Substitutions in a minibinder against YmcA

Target, the cell fate regulator YmcA: MNKPYSTEDILAKTKIIAEHLSSAEQVRFYRQAEAKISANQKVQRLVDEIKKLQKESVNLQHFQKHEAYKQNEAKIDRLQAELNSIPVVQEFRQSQEEVNDFLQLMVNLMSKRVADEAERHPEPREQE

Starting minibinder: MSEEEELEKEMEELAKNLSPSERETLRPLYVLMKIIGKMKLGKEEKEYYKERMKDLIEDVEPYHKNPEMVKMLKKIYDFFFGKQ

Computed backbone of the complex, before any changes:
Amino acid sequence: MNKPYSTEDILAKTKIIAEHLSSAEQVRFYRQAEAKISANQKVQRLVDEIKKLQKESVNLQHFQKHEAYKQNEAKIDRLQAELNSIPVVQEFRQSQEEVNDFLQLMVNLMSKRVADEAERHPEPREQE
Amino acid sequence: MSEEEELEKEMEELAKNLSPSERETLRPLYVLMKIIGKMKLGKEEKEYYKERMKDLIEDVEPYHKNPEMVKMLKKIYDFFFGKQ
Repeated sequence: MNKPYSTEDILAKTKIIAEHLSSAEQVRFYRQAEAKISANQKVQRLVDEIKKLQKESVNLQHFQKHEAYKQNEAKIDRLQAELNSIPVVQEFRQSQEEVNDFLQLMVNLMSKRVADEAERHPEPREQE
Repeated sequence: MSEEEELEKEMEELAKNLSPSERETLRPLYVLMKIIGKMKLGKEEKEYYKERMKDLIEDVEPYHKNPEMVKMLKKIYDFFFGKQ
């Protein structure tokens, strides 16, 4: 029977796995795209304006200002279309989809391994 | 000492009461949660991962053979999702 790994050995292996997960193409793509979009002042200005108009729309609807509400929503739609036409925004949305698909798969796989392990009878411990 | 460093130390202490097999299966999940927690994913995506961890804990808790394994899962969940 093989000797059990020490706590230090196990931590070293999980750090290697973490480095592989962190260097996954989907994770790296997301991080790069997020950095580009966060540094883009045109994108940030558009996002801020859309948020401002969305708050105005809530008030306009609450006070039953229906024509002003429609005009405000139309302006939001035009700004969202402008935002979505920016290549770095398109890249970021694609990166979100790809990394989310990857992470959901990994979470499902790791969760299954944990659940399977939890249902086993414990192996004898070899401390020291 | 940062909150993450405190969690790492606490995880190391709890790991002393786990079999090597239990430690090997839990560590990648913990690392995966660390990666997810550092991303600026949308609220809907983060809620998905929160619910998956909650479901895992609920699946494991009635059948666990070592209460320390369940304790570690709950610690991971609370650290990454319990502060919202």

Every structure and every change in binding described here came from computation, not measurement.

1. Together, p.Met39Leu and p.Tyr63Arg were predicted to strengthen binding. In the binder's loop, Leu39 kept target Tyr30 and picked up Arg31, but gave up methionine's contacts with Val27, Val99 and Leu103. On helix 3, where tyrosine had only grazed target Ala118, Arg63 formed a salt bridge with target Glu119. That charge pair may have paid for the lost packing, and both substitutions entered the parent sequence.

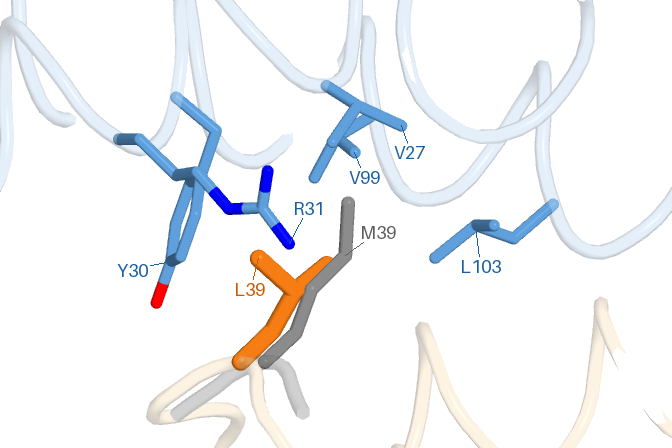
The p.Met39Leu site, with the old side chain gray, the new one orange, and target Val27, Tyr30, Arg31, Val99 and Leu103 blue. These views use one predicted model apiece and draw its polar contacts as dashes; the discussion ignores those that don't recur across predictions.

2. The design carrying p.Ile35Met, p.Leu39Phe, p.Tyr49Phe and p.Leu73Met was predicted to weaken binding severely. All four binder positions had rested against the target: Ile35 on Leu21 and Val27, Leu39 on Tyr30 and Arg31, Tyr49 on Leu103, Gln104 and Val107, and Leu73 on Val114. The replacements were all hydrophobic, so shape may have mattered, but no reliable complex emerged to show how.

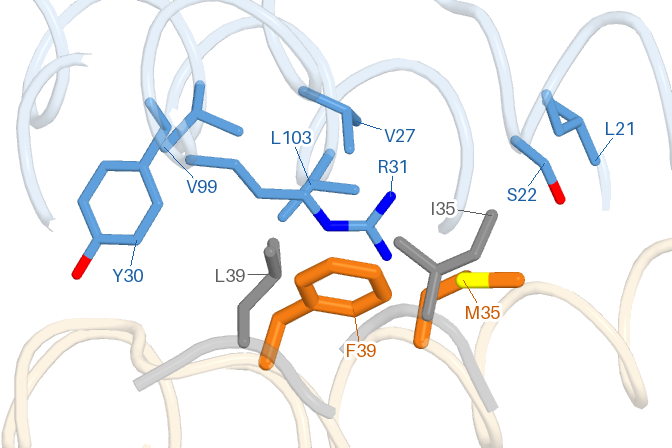
Substitutions p.Leu39Phe and p.Ile35Met overlaid on the parent pose, near target Leu21, Val27, Tyr30 and Arg31.

3. Pairing p.Leu56Tyr with p.His64Ile was also predicted to weaken binding greatly, and the binder could not be placed with confidence. Leu56 on helix 3 had fitted against target Ser111 and Val114, where a tyrosine ring may have been too bulky. Binder loop residue His64 had hydrogen-bonded to the backbone of target Ala118, which an isoleucine side chain cannot do.

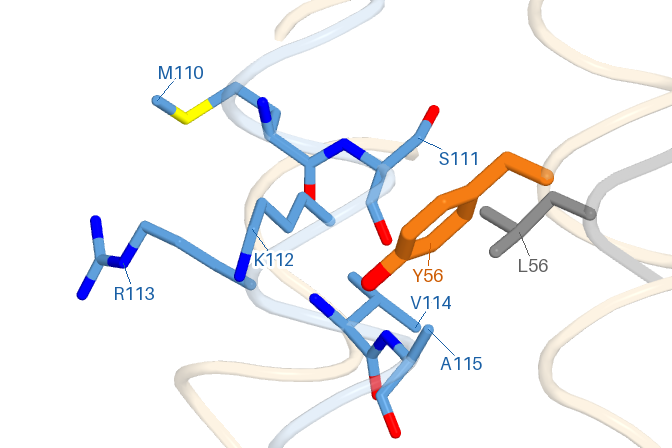
Substitution p.Leu56Tyr overlaid on the parent pose, beside target Ser111, Val114 and Ala115.

4. With p.Pro28Ala, p.Val31Asn, p.Lys40Gln and p.Glu68Ala, binding was predicted to weaken. On helix 2, Ala28 kept target Met110 but lost Ile17, and polar Asn31 only brushed target Ala18, where valine had packed. Binder Gln40 lost the salt bridge to target Glu34 and the backbone hydrogen bond to Tyr30, while position 68 had no lasting contact either way. A new salt bridge from binder Glu24 to target Lys15 apparently did not compensate.

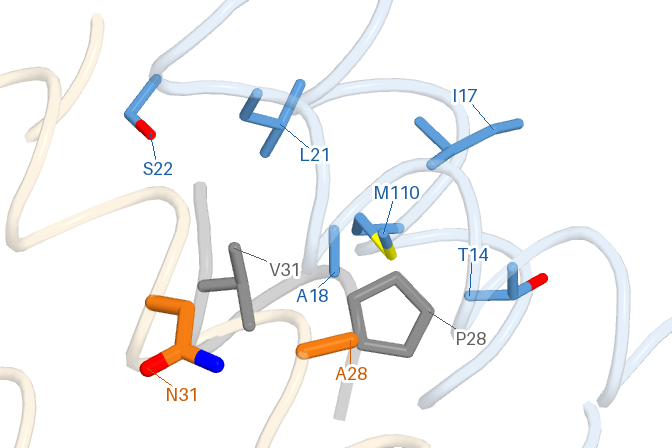
Substitutions p.Pro28Ala and p.Val31Asn with target Ile17, Ala18 and Met110.

5. Substitutions p.Ile36Trp and p.Asn66Gln were predicted to weaken binding sharply, leaving no dependable pose. Ile36 on helix 2 had sat against target Leu103, whereas binder loop residue Asn66 had scarcely reached target Glu123. Crowding by the large indole seemed the likelier cause, though it was not tested alone.

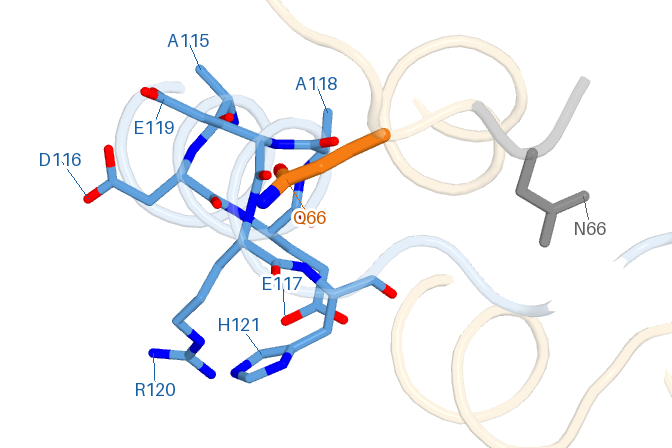
Substitution p.Asn66Gln overlaid on the parent pose, alongside target Ala115 through His121.

6. Combining p.Leu29Met, p.Leu41Glu, p.Tyr48Met and p.Leu56Met was predicted to weaken binding greatly. Binder Met29 and Met56 kept their target neighbors, but charged Glu41 lost leucine's contact with target Tyr30, and Met48 retained little of tyrosine's packing against target Gln104. The binder shifted, gaining hydrogen bonds to target Arg113 while its Lys40 lost the backbone bond to Tyr30. A loosened loop may have outweighed the gains.

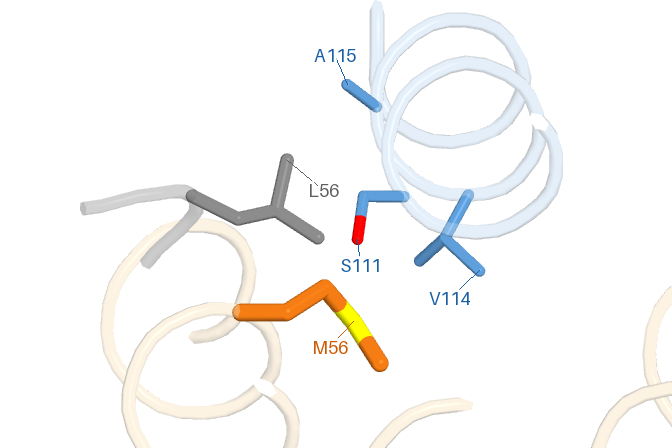
The p.Leu56Met site with target Ser111, Val114 and Ala115.

7. The design carrying p.Arg23Gln, p.Arg27Ala, p.Leu39Met and p.Glu45Asn was predicted to strengthen binding and became the parent sequence. The restored Met39 again reached target Val27, Val99 and Leu103, a hydrophobic patch that plausibly suited its long, flexible chain, and Asn45 on helix 3 added a hydrogen bond to target Asn100. On helix 2, Gln23 met target Ile10, and although Ala27 largely let go of target Thr14, binder Val31 now lay against Thr14 and Ile17. The individual contributions could not be separated.

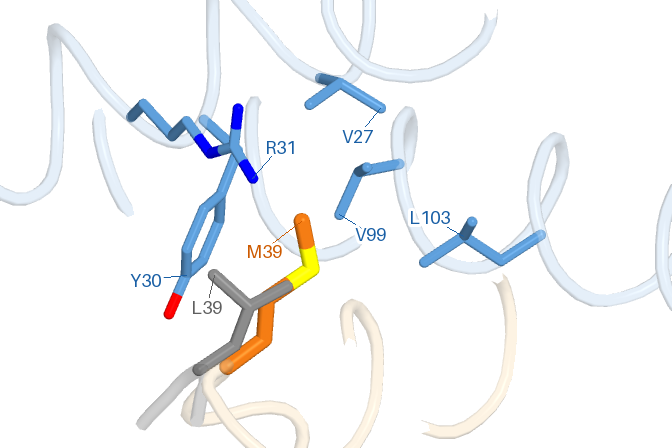
The p.Leu39Met site with target Val27, Tyr30, Arg31, Val99 and Leu103.

8. Together, p.Glu22Gln and p.Tyr48Lys were predicted to leave binding essentially unchanged, and neither was kept. Gln22 on helix 2 stayed against target Glu117 without the like-charge pairing. Lys48 on helix 3, however, lost tyrosine's hydrogen bond to target Asn108 and most of its contact with Gln104. The effects may have cancelled, or both may have been small.

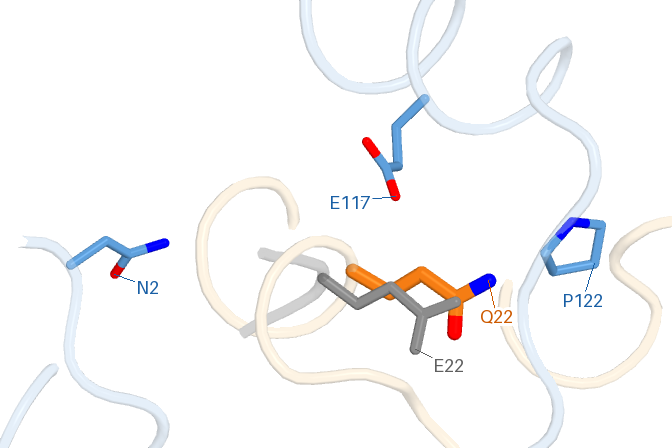
The p.Glu22Gln site with target Asn2, Glu117 and Pro122.

9. With p.Leu41Arg and p.Pro62Leu, binding was predicted to weaken severely, and the binder's placement became uncertain. Its Leu41 had lain loosely among target Tyr30, Val99 and Leu103, perhaps poor surroundings for a charge, while Pro62 on helix 3 had made no persistent contact. Such light contacts did not explain so large a loss.

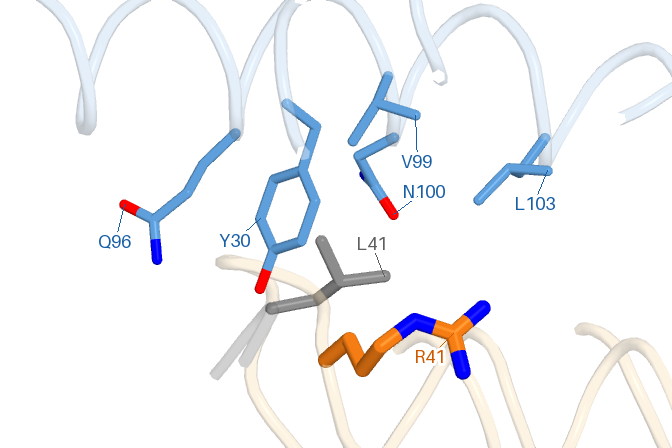
Substitution p.Leu41Arg overlaid on the parent pose, near target Tyr30, Val99 and Leu103.

10. Substitutions p.Asn17Gly, p.Ser21Pro, p.Tyr48Lys and p.Leu56Phe were predicted to weaken binding greatly. Binder Pro21 lost serine's hydrogen bonds to target Glu117 and Arg120, and Lys48 lost target Gln104 and Asn108, although Phe56 still met target Ser111 and Val114. Position 17 stayed off the interface, but glycine may have destabilized helix 1. Since Lys48 had been tolerated in design 8, suspicion fell mainly on the other three.

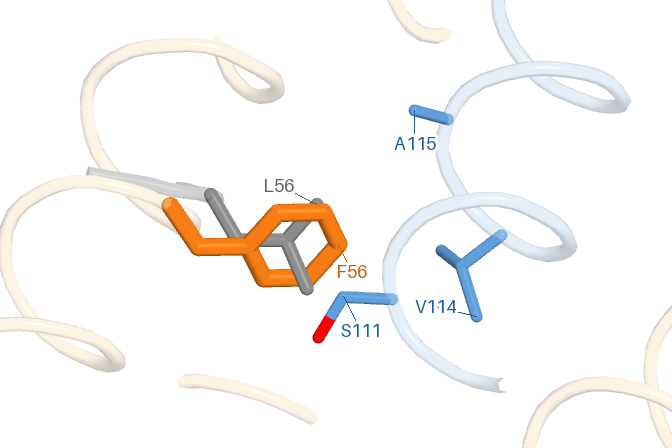
The p.Leu56Phe site with target Ser111, Val114 and Ala115.

11. Combining p.Glu22Leu, p.Met39Val, p.Asn45Ile and p.Arg52Glu was predicted to weaken binding sharply. The binder's shorter Val39 kept target Tyr30 and Val99 but no longer reached Val27 or Leu103, and Ile45 could not hydrogen-bond to target Asn100. Binder positions 22 and 52 kept the same neighbors, so lost reach and a lost polar partner were the most visible explanations.

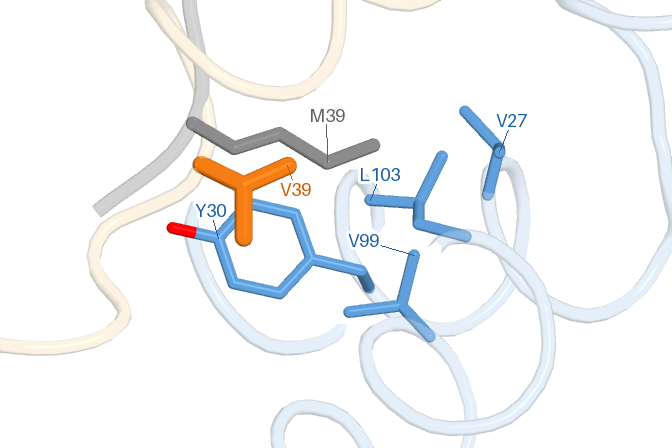
The p.Met39Val site with target Val27, Tyr30, Val99 and Leu103.

12. Pairing p.Lys16Ile with p.Ile35Met was predicted to strengthen binding, and both joined the parent sequence. On helix 2, Met35 kept target Leu21 and extended to Val27, while position 16 on helix 1 merely traded a glancing contact with target Thr7 for one with Pro4. Binder Arg63 also settled against target Glu119. Methionine's reach probably helped, which would suggest that design 2 suffered from its other substitutions or its different background.

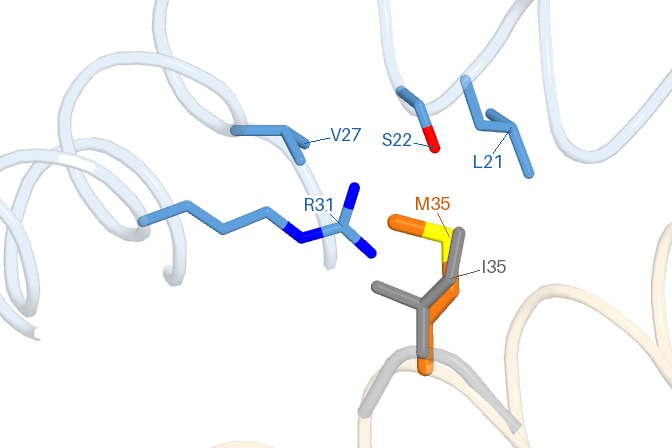
The p.Ile35Met site with target Leu21, Ser22, Val27 and Arg31.

13. The design carrying p.Ser19Leu and p.Tyr48Gln was predicted to weaken binding greatly. Binder Gln48 lost the contacts with target Gln104 and Asn108, and loop position 19 went from skimming target Glu117 to skimming Gln127. The pose moved, drawing binder Glu22 off target Glu117 and Thr25 off target Arg113. Given design 8, losing the tyrosine was probably not the whole cause.

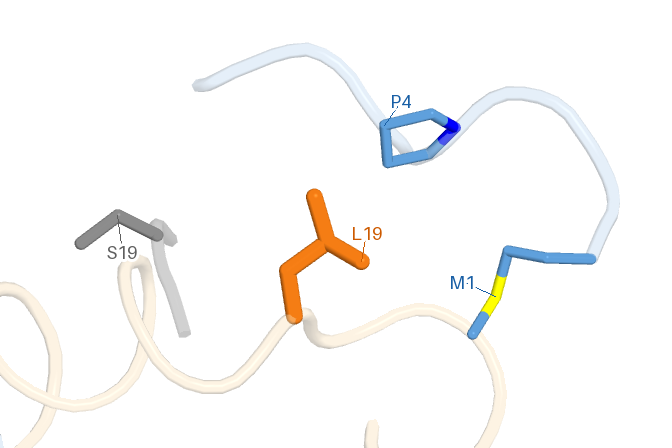
The p.Ser19Leu site near target Met1 and Pro4, with the parent binder superposed on the new pose.

14. Together, p.Asn17Lys and p.Met39Lys were predicted to weaken binding severely. Binder position 17 again made no regular contact, but Lys39 left target Tyr30, Val99 and Leu103 and only grazed Arg31. The binder's adjacent Lys40 lost its backbone hydrogen bonds and its salt bridge to target Glu34. The cost of burying a charge had probably rearranged the loop.

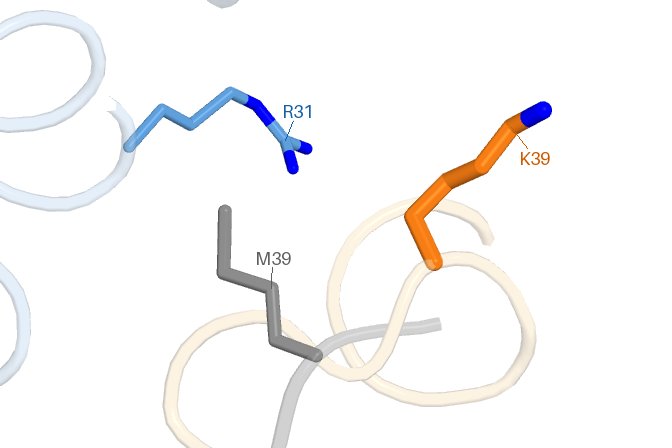
The p.Met39Lys site near target Arg31, with the parent binder superposed on the new pose.

15. With p.Ile16Phe and p.Leu29Gln, binding was predicted to weaken. Binder Phe16 lost a faint contact with target Pro4, while Gln29 on helix 2 lay more firmly against target Met110 but left Ser111 and Val114. Binder Met33 and Leu73 also lost target Val107 and Val114, respectively, so the polar amide may have disturbed the surrounding hydrophobic packing.

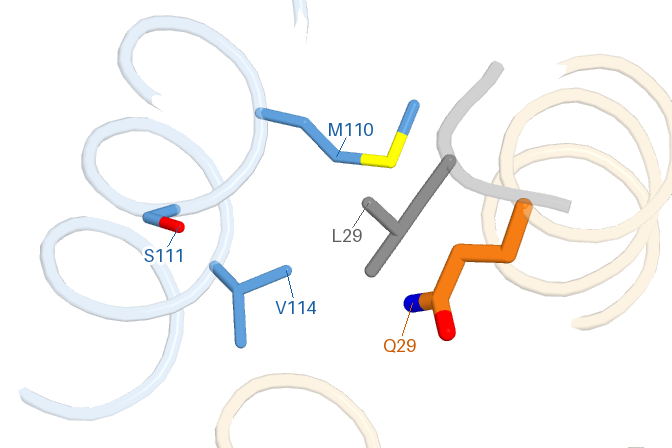
The p.Leu29Gln site with target Met110, Ser111 and Val114.

16. Substitutions p.Glu8Val, p.Leu18Met, p.Tyr49Glu and p.His64Ile were predicted to weaken binding greatly, with no trustworthy complex. Binder Glu8 and Leu18 had been peripheral, but Tyr49 on helix 3 had lain across target Leu103 and Val107 and hydrogen-bonded to Asn100 and the Gln104 backbone. Glutamate was probably a poor stand-in for that ring, although p.His64Ile, beside target Ala118, had also featured in design 3.

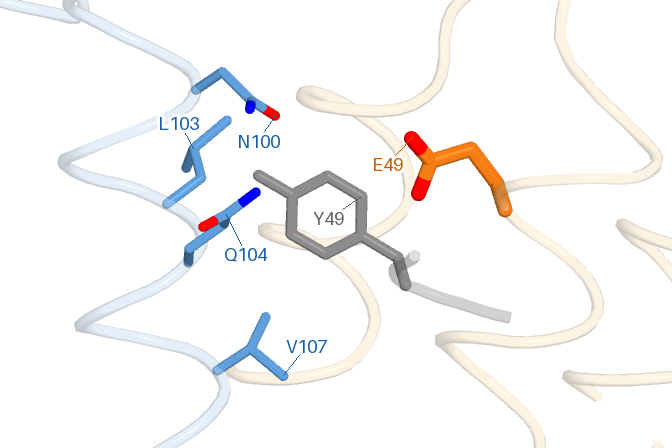
Substitution p.Tyr49Glu overlaid on the parent pose, with target Asn100, Leu103, Gln104 and Val107.

17. Pairing p.Ala27Gly with p.Ile36Arg was predicted to weaken binding sharply, again without a credible pose. Binder Ala27 had only brushed target Thr14 and Ile17, but glycine may have loosened helix 2. Arg36 put a long, charged chain where isoleucine had met target Leu103. As in design 5, the result suggested a need for a compact hydrophobic residue there.

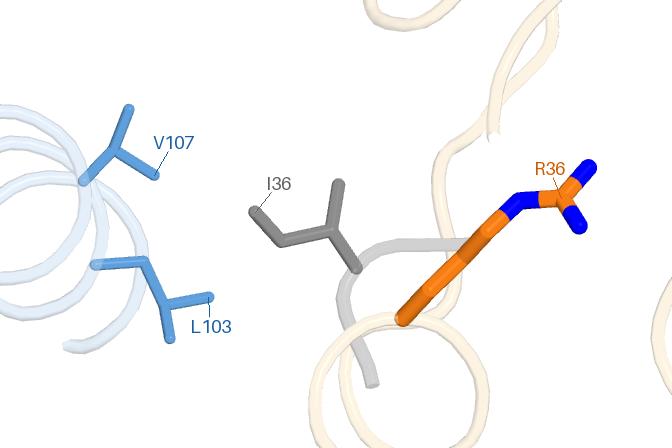
Substitution p.Ile36Arg overlaid on the parent pose, with target Leu103 and Val107.

Design 12 was the best overall, with a confidently modelled interface and predicted binding far stronger than at the start. It carried p.Lys16Ile, p.Arg23Gln, p.Arg27Ala, p.Ile35Met, p.Glu45Asn and p.Tyr63Arg, with position 39 back to methionine.

Final sequence: MSEEEELEKEMEELAINLSPSEQETLAPLYVLMKMIGKMKLGKENKEYYKERMKDLIEDVEPRHKNPEMVKMLKKIYDFFFGKQ

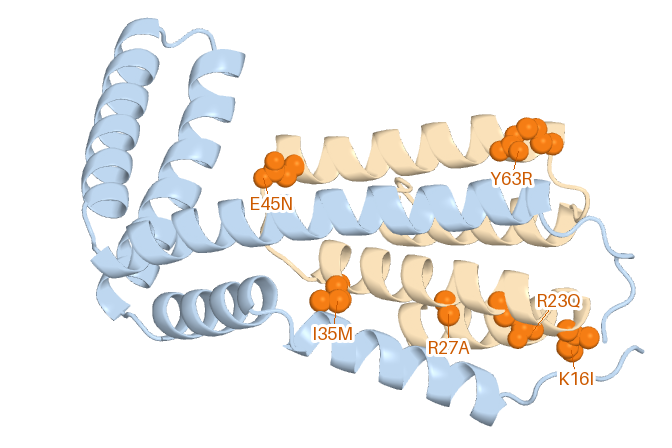
The whole final complex, with the target pale blue, the binder pale orange and side chains that differ from the start as orange spheres.

The predictions favored a hydrophobic face on binder helix 2 and the following loop: Pro28, Val31 and Leu32 against the target surface around Ile17 and Met110, Ile36 on Leu103, and flexible Met35 and Met39 reaching target Leu21, Val27, Tyr30 and Val99. On helix 3 they favored aromatic Tyr49 over target Leu103 and Val107, and aliphatic Leu56 against target Val114. Around this core they favored matched polar partners, pairing binder Ser21, Lys40, Asn45 and Arg63 with target Glu117, Glu34, Asn100 and Glu119, respectively. They disfavored charge at binder positions 36, 39, 41 and 49, aromatic bulk at 36 and 56, a short side chain at 39, polar residues at 29 and 31, and isoleucine at 64. Because substitutions always came in groups, each single-position preference remained an inference.